Designing a nanobody against a bacterial DUF3223 protein

The surface this nanobody covers is a patch of helices rich in alanine and leucine, with a methionine among them and loops and a short strand alongside. It belongs to a bacterial DUF3223 domain-containing protein, and the sequence here may be just one domain of it.

Target sequence: MVKKPITIGPHHFSKKGDAATFLKTMLHKYDVGDKVSAGDAAVLLAALALHPDAAAKMGAGITHFSVRSADFGSKCFWVNRIDGSTEKFSYKACIRG

Starting nanobody: QLQLVESGGGLVQPGGSLRLSCEASGFDEGTYGIGWYRQAPGKQRELVAFIFANGAEIYADSVKGRFTISRDNAKNTVYLQMNSLRPEDTAIYYCAKYIVDVVVIFLFLYYYWGKGTPVTVSS

Numbering runs sequentially along each chain and follows no antibody scheme. All structures and outcomes here are computed predictions, untested by experiment. Each step makes one or more changes to the baseline, meaning the best design so far.

Step 1. L107G removes a side chain in the binder's CDR3 loop that rests on target A38. The change is predicted to boost binding and enters the baseline. G107 forms a backbone hydrogen bond with target V36, binder L109 gains another with target T63, and binder F106 settles against target K35. Shedding the leucine probably lets the two backbones fit together better.

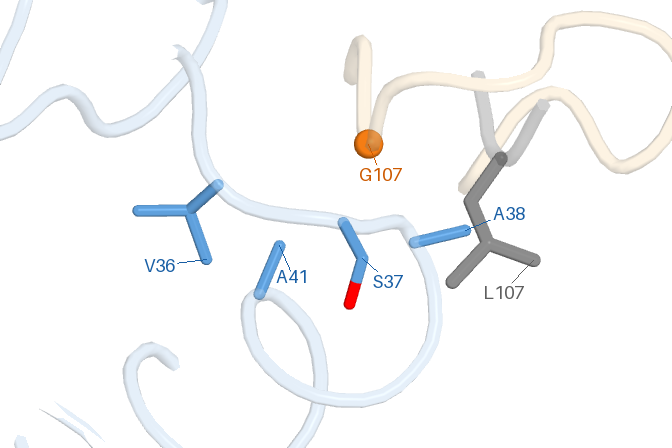
L107G near target V36, S37, A38 and A41, with the old binder laid onto the new pose (old side chain gray, new residue orange, target blue). Dashes in these pictures mark polar contacts in a single prediction; the description keeps to bonds found in a majority of the models.

Step 2. I58V shortens a CDR2 side chain that touches target A54. Predicted affinity is about the same, so the baseline stays. The valine meets target A54 and A55, while binder Y98 loses contact with target M58. Either branched side chain seems adequate beside these alanines.

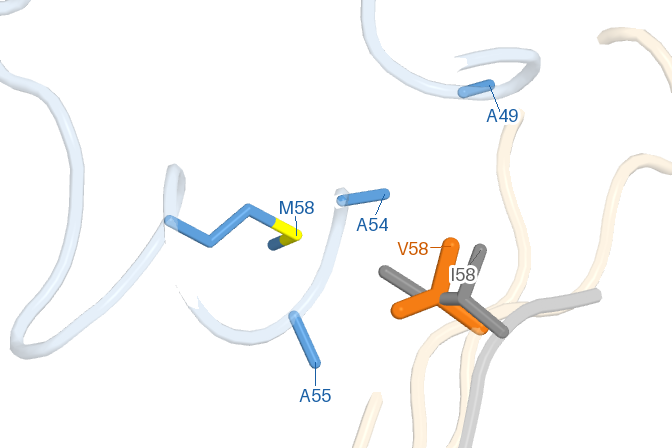
I58V beside target A49, A54, A55 and M58.

Step 3. F50M and I58W in CDR2 come with F106D in CDR3, replacing residues that lie against target M58, A54 and K35, respectively. Predicted affinity is far lower, and the set is dropped. The binder can no longer be placed reliably. Tryptophan may crowd the helix, or the ring at 50 may be missed, but neither is tested alone.

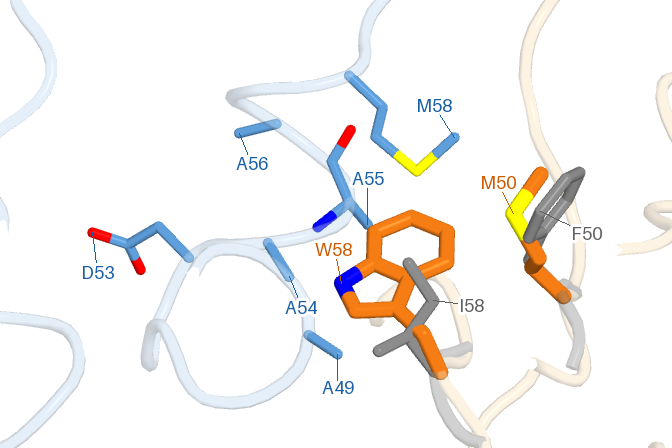
I58W and F50M laid onto the earlier pose, with target A49, D53, A54, A55, A56 and M58.

Step 4. V100L lengthens a CDR3 residue that only grazes target A38. Predicted binding holds steady, and valine stays. Leucine sits more fully on A38 and binder L109 reaches target L45, but binder G107 loses its bond to target V36. The gains and losses may simply cancel.

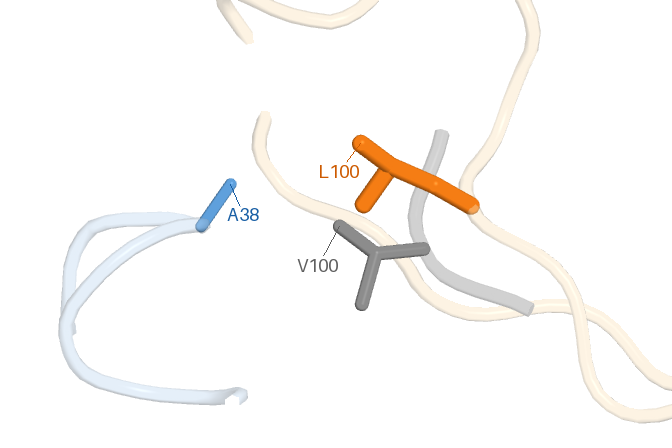
V100L next to target A38.

Step 5. F106E, G107V and L109T rework the CDR3 stretch that touches target K35, bonds to V36 and lies along I62 and T63. Together they are predicted to diminish binding sharply, and none is kept. No dependable pose emerges. Branched valine could restrict the backbone, and threonine offers less nonpolar surface than leucine, though the blame cannot be divided.

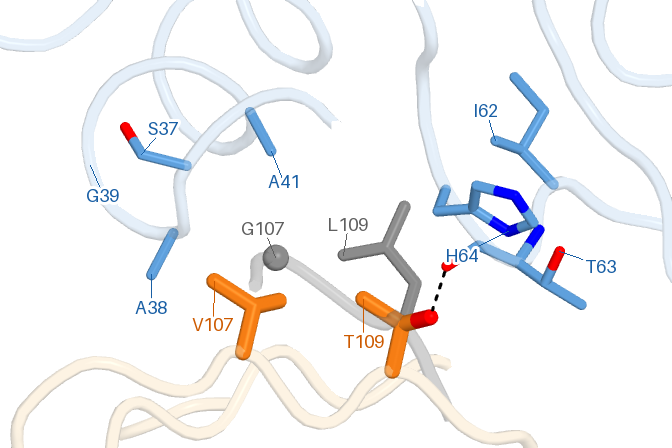
G107V and L109T with target S37, A38, G39, A41, I62, T63 and H64.

Step 6. F106I trades the CDR3 ring lying on target K35 for a branched aliphatic side chain. With predicted affinity essentially unchanged, the baseline stands. Isoleucine leans on the same lysine, which suggests that this contact does not need an aromatic ring.

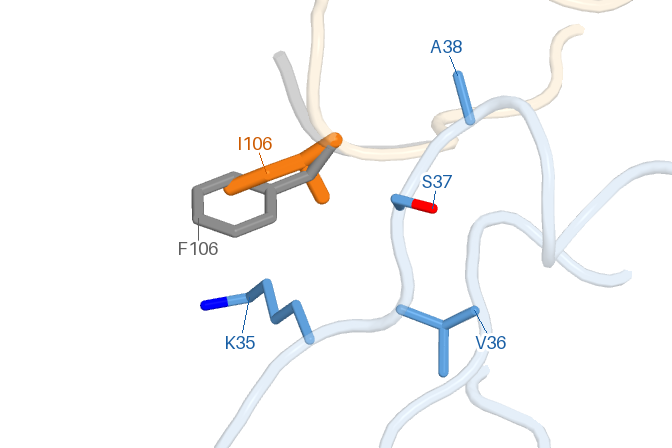
F106I beside target K35, V36, S37 and A38.

Step 7. Y32V shrinks a CDR1 residue covering target A42 and L45, while I58F enlarges the CDR2 residue on target A54. Predicted affinity comes out much lower, and both are discarded. The binding position becomes uncertain. Lost cover over one helix and crowding at the next are both plausible causes.

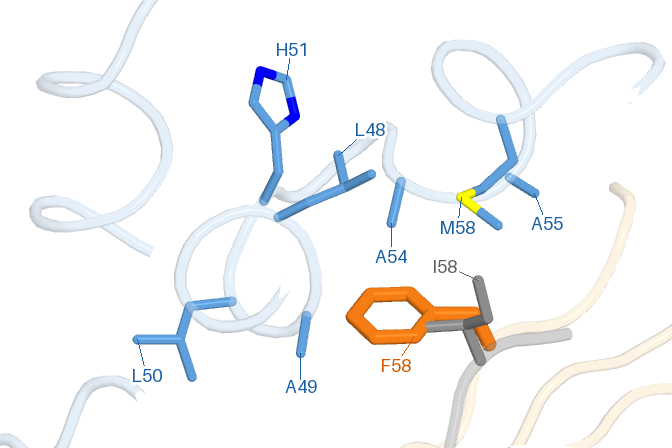
I58F among target L48, A49, L50, H51, A54, A55 and M58.

Step 8. Y59F alters a CDR2 residue that brushes target A55. In CDR3, G107Y replaces the glycine bonded to target V36, and Y111R replaces a ring resting on target G61 and I82. The trio is predicted to diminish binding greatly and is set aside. Without a trustworthy pose, a bulky ring at 107 and a lost ring at 111 are only suspects.

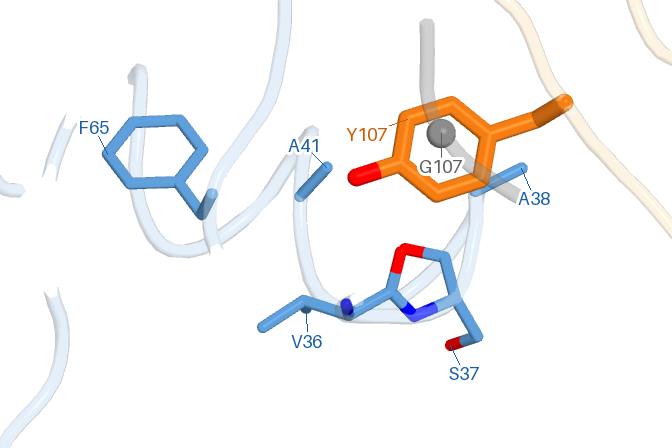
G107Y laid onto the earlier pose, with target V36, S37, A38, A41 and F65.

Step 9. F108H puts a polar ring where CDR3 touches target H64. Predicted binding hardly moves, so phenylalanine remains. Histidine hydrogen-bonds to target K35 and contacts K35, T63 and H64. However, binder F106 and G107 let go of target K35 and V36, which may offset the gain.

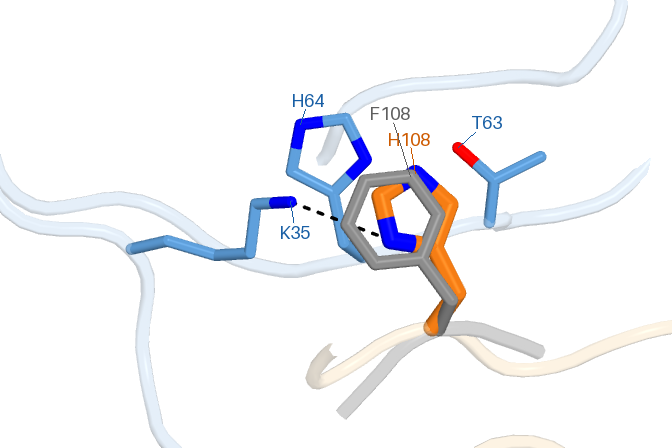
F108H with target K35, T63 and H64.

Step 10. F106D and G107N bring polar side chains to the CDR3 positions that touch target K35 and bond to V36. Predicted affinity is similar, and the baseline is retained. D106 bonds through its backbone to target K35, while N107 contacts target K35 and S37 and bonds to the backbone of A38. New polar contacts apparently stand in for the old ones, and F106D looks unlikely to explain step 3 alone.

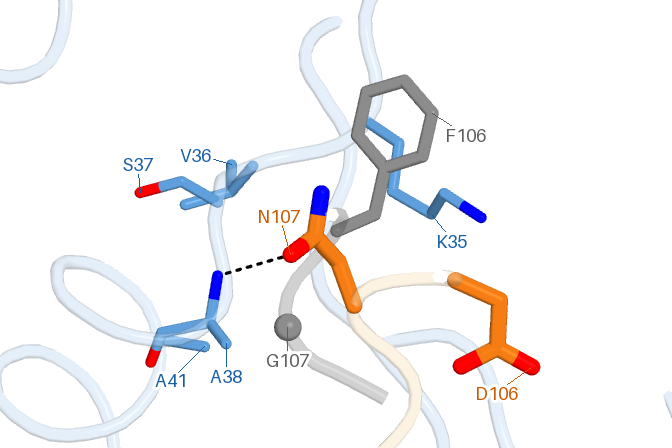
G107N and F106D near target K35, V36, S37, A38 and A41.

Step 11. F108T replaces the CDR3 ring on target H64, and L109K replaces the leucine that lies on target I62 and T63 and pairs with the T63 backbone. The pair is predicted to diminish binding and is left behind. The pose is too uncertain to read contacts from. A charge in the leucine's largely nonpolar setting is a likely cost, although the threonine could contribute.

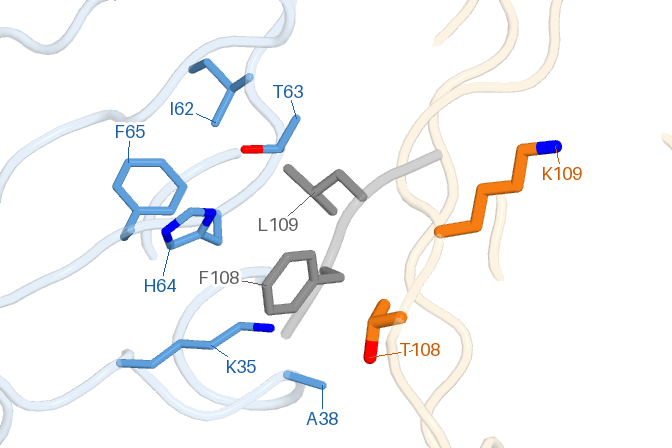
L109K and F108T with target K35, A38, I62, T63, H64 and F65.

Step 12. A56R extends a CDR2 residue that only just reaches target A49. Predicted affinity is higher, and this becomes the baseline. Arginine hydrogen-bonds to the backbone of target A49 and H51. Binder L109 also gains target L45, while the F106 contact and G107 bond from step 1 disappear. Carbonyls near a helix end often lack partners, so a long hydrogen-bond donor probably suits this spot.

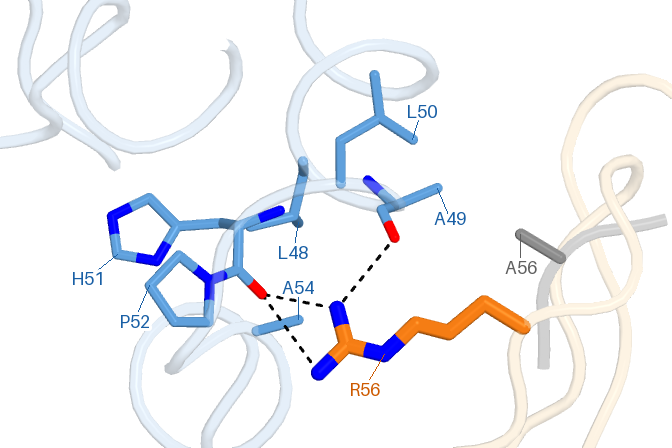
A56R beside target L48, A49, L50, H51, P52 and A54.

Step 13. F108N and L109I change neighbors in CDR3, the first touching target T63 and H64, the second L45, T63 and F65. They are predicted to boost binding, and both carry forward. N108 hydrogen-bonds to target K35. I109 keeps the leucine's contacts and backbone bond and adds target I62, whose backbone now bonds to binder Y111. A polar residue beside a snug hydrophobic one seems to fit well, though neither earns the credit alone.

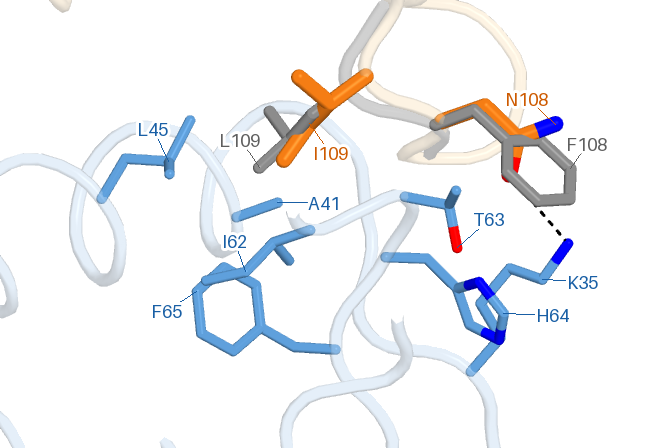
L109I and F108N with target K35, A41, L45, I62, T63, H64 and F65.

Step 14. I58V returns, with the CDR2 isoleucine now touching both target A54 and A55. There is no appreciable shift in predicted affinity, and isoleucine stays. Valine keeps only A55, while binder V100 gains target A38. The extra methyl group appears to matter little.

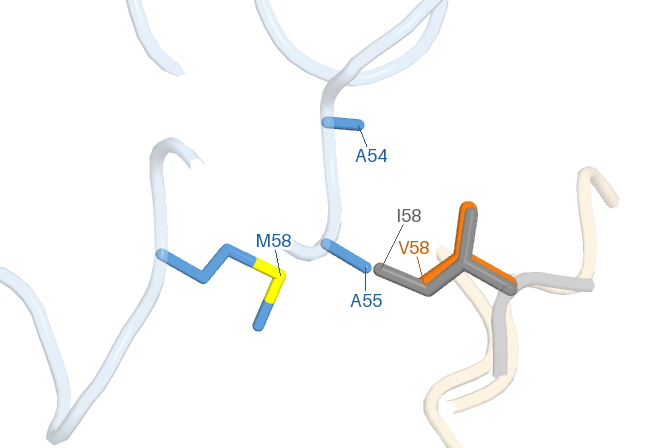
I58V against target A54, A55 and M58.

Step 15. G33N in CDR1 joins V102P and V104S in CDR3, all at positions with no consistent target contact. Predicted affinity is higher, so all three enter the baseline. Only S104 reaches the target, skimming A38. Elsewhere, binder Y37 bonds to the backbone of target G59, binder V100 rests on target A38 and A42, and binder Y32 leaves target L45. The changed residues' own contacts do not explain the gain, which may come from altered loop shape.

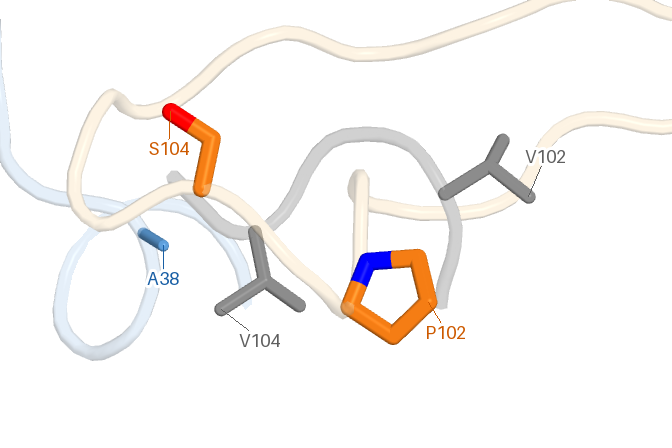
V104S and V102P with target A38.

Step 16. I105T and F106S place small hydroxyl side chains in CDR3, where I105 pairs with the backbone of target A38 and F106 leans on target K35. Predicted binding is much as before, and neither is adopted. T105 has no lasting contact, S106 bonds through its backbone to K35, and binder G107 loses its bond to target V36. This stretch seems able to rearrange at little cost.

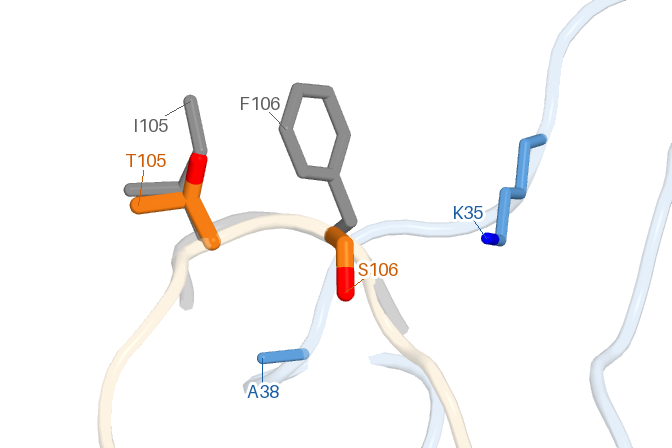
F106S and I105T near target K35 and A38.

Step 17. E57T and I58V in CDR2 accompany V100A in CDR3. Binder E57 has no regular partner, I58 touches target A54 and A55, and V100 spans target A38 and A42. The combination is predicted to diminish binding, leaving the baseline in place. T57 still has no partner, V58 keeps only A55, and A100 keeps only A42. Since I58V alone was neutral, suspicion falls on the other two changes.

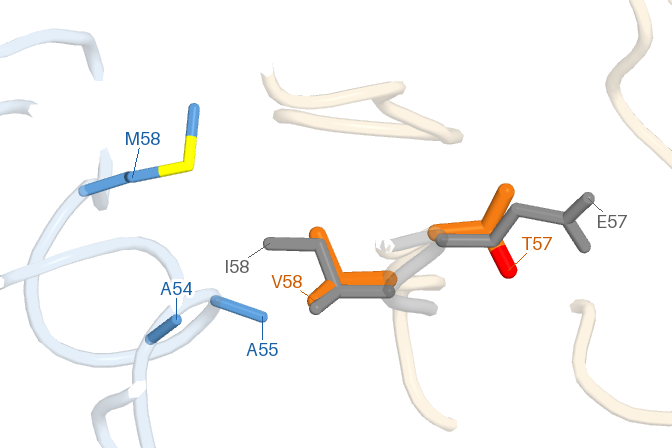
I58V and E57T with target A54, A55 and M58.

Step 18. V100A alone trims the CDR3 valine lying across target A38 and A42. Predicted affinity is lower, so valine is kept. Alanine holds A42 but loses A38, and the bonds from binder Y37 to target G59 and binder G107 to target V36 vanish. Given that leucine was tolerated earlier, alanine is probably too short, which could also account for step 17.

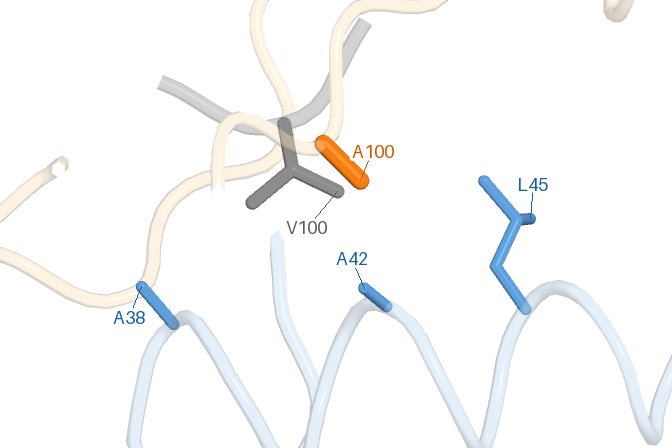
V100A beside target A38, A42 and L45.

Step 19. I58T changes the CDR2 residue on target A54 and A55, and G107K replaces the CDR3 glycine bonded to target V36. Predicted affinity stays level, and the baseline is unchanged. T58 keeps both alanines and bonds to the A55 backbone, while K107 touches target T63. Binder N108 swaps its bond from target K35 to the V36 backbone, and binder R56 loses its bond to target H51. These exchanges seem to balance.

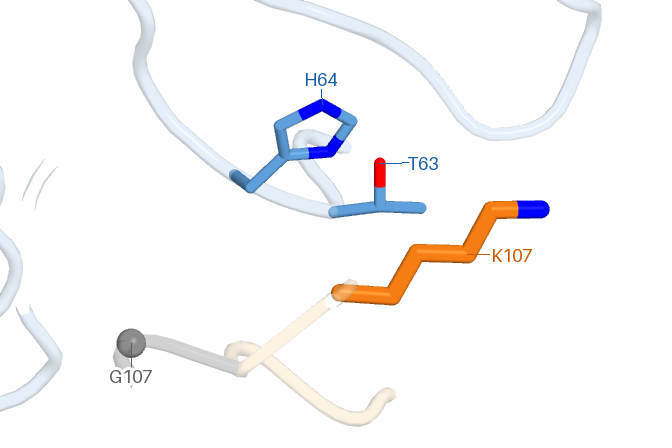
G107K with target T63 and H64, the old binder laid onto the new pose.

The best design is the baseline set in step 15, carrying G33N, A56R, V102P, V104S, L107G, F108N and L109I. Its predicted affinity is far higher than the starting nanobody's, and its interface is modelled with confidence.

Final nanobody: QLQLVESGGGLVQPGGSLRLSCEASGFDEGTYNIGWYRQAPGKQRELVAFIFANGREIYADSVKGRFTISRDNAKNTVYLQMNSLRPEDTAIYYCAKYIVDPVSIFGNIYYYWGKGTPVTVSS

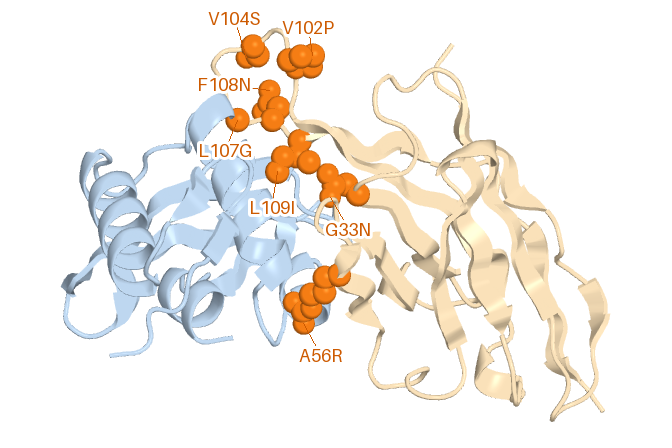
The final complex, with the target pale blue, the binder pale orange and side chains that differ from the start as orange spheres.

Against this target, the predictions favor nonpolar cover over the helices combined with hydrogen bonds to exposed backbone. Binder L47, F50, F52 and Y98 surround target M58, while binder Y37 and Y111 meet the loop from target G59 to I62. Binder I109 sits against target L45, I62 and F65 and pairs with the T63 backbone, and it does best alongside N108, which reaches target K35. Binder position 56 favors arginine for the backbone of target A49 and H51, and position 100 favors a hydrophobic side chain at least as large as valine.

Elsewhere on the binder, position 58 accepts isoleucine, valine or threonine, and 106 is permissive. At 107, glycine is favored over leucine, with asparagine and lysine tolerated in the pairs tried. The predictions argue directly against alanine at 100. More tentatively, because these changes came in groups, they discourage large rings at 58, valine or tyrosine at 107, polar or charged residues at 109, and giving up the aromatic rings at 32, 50 and 111.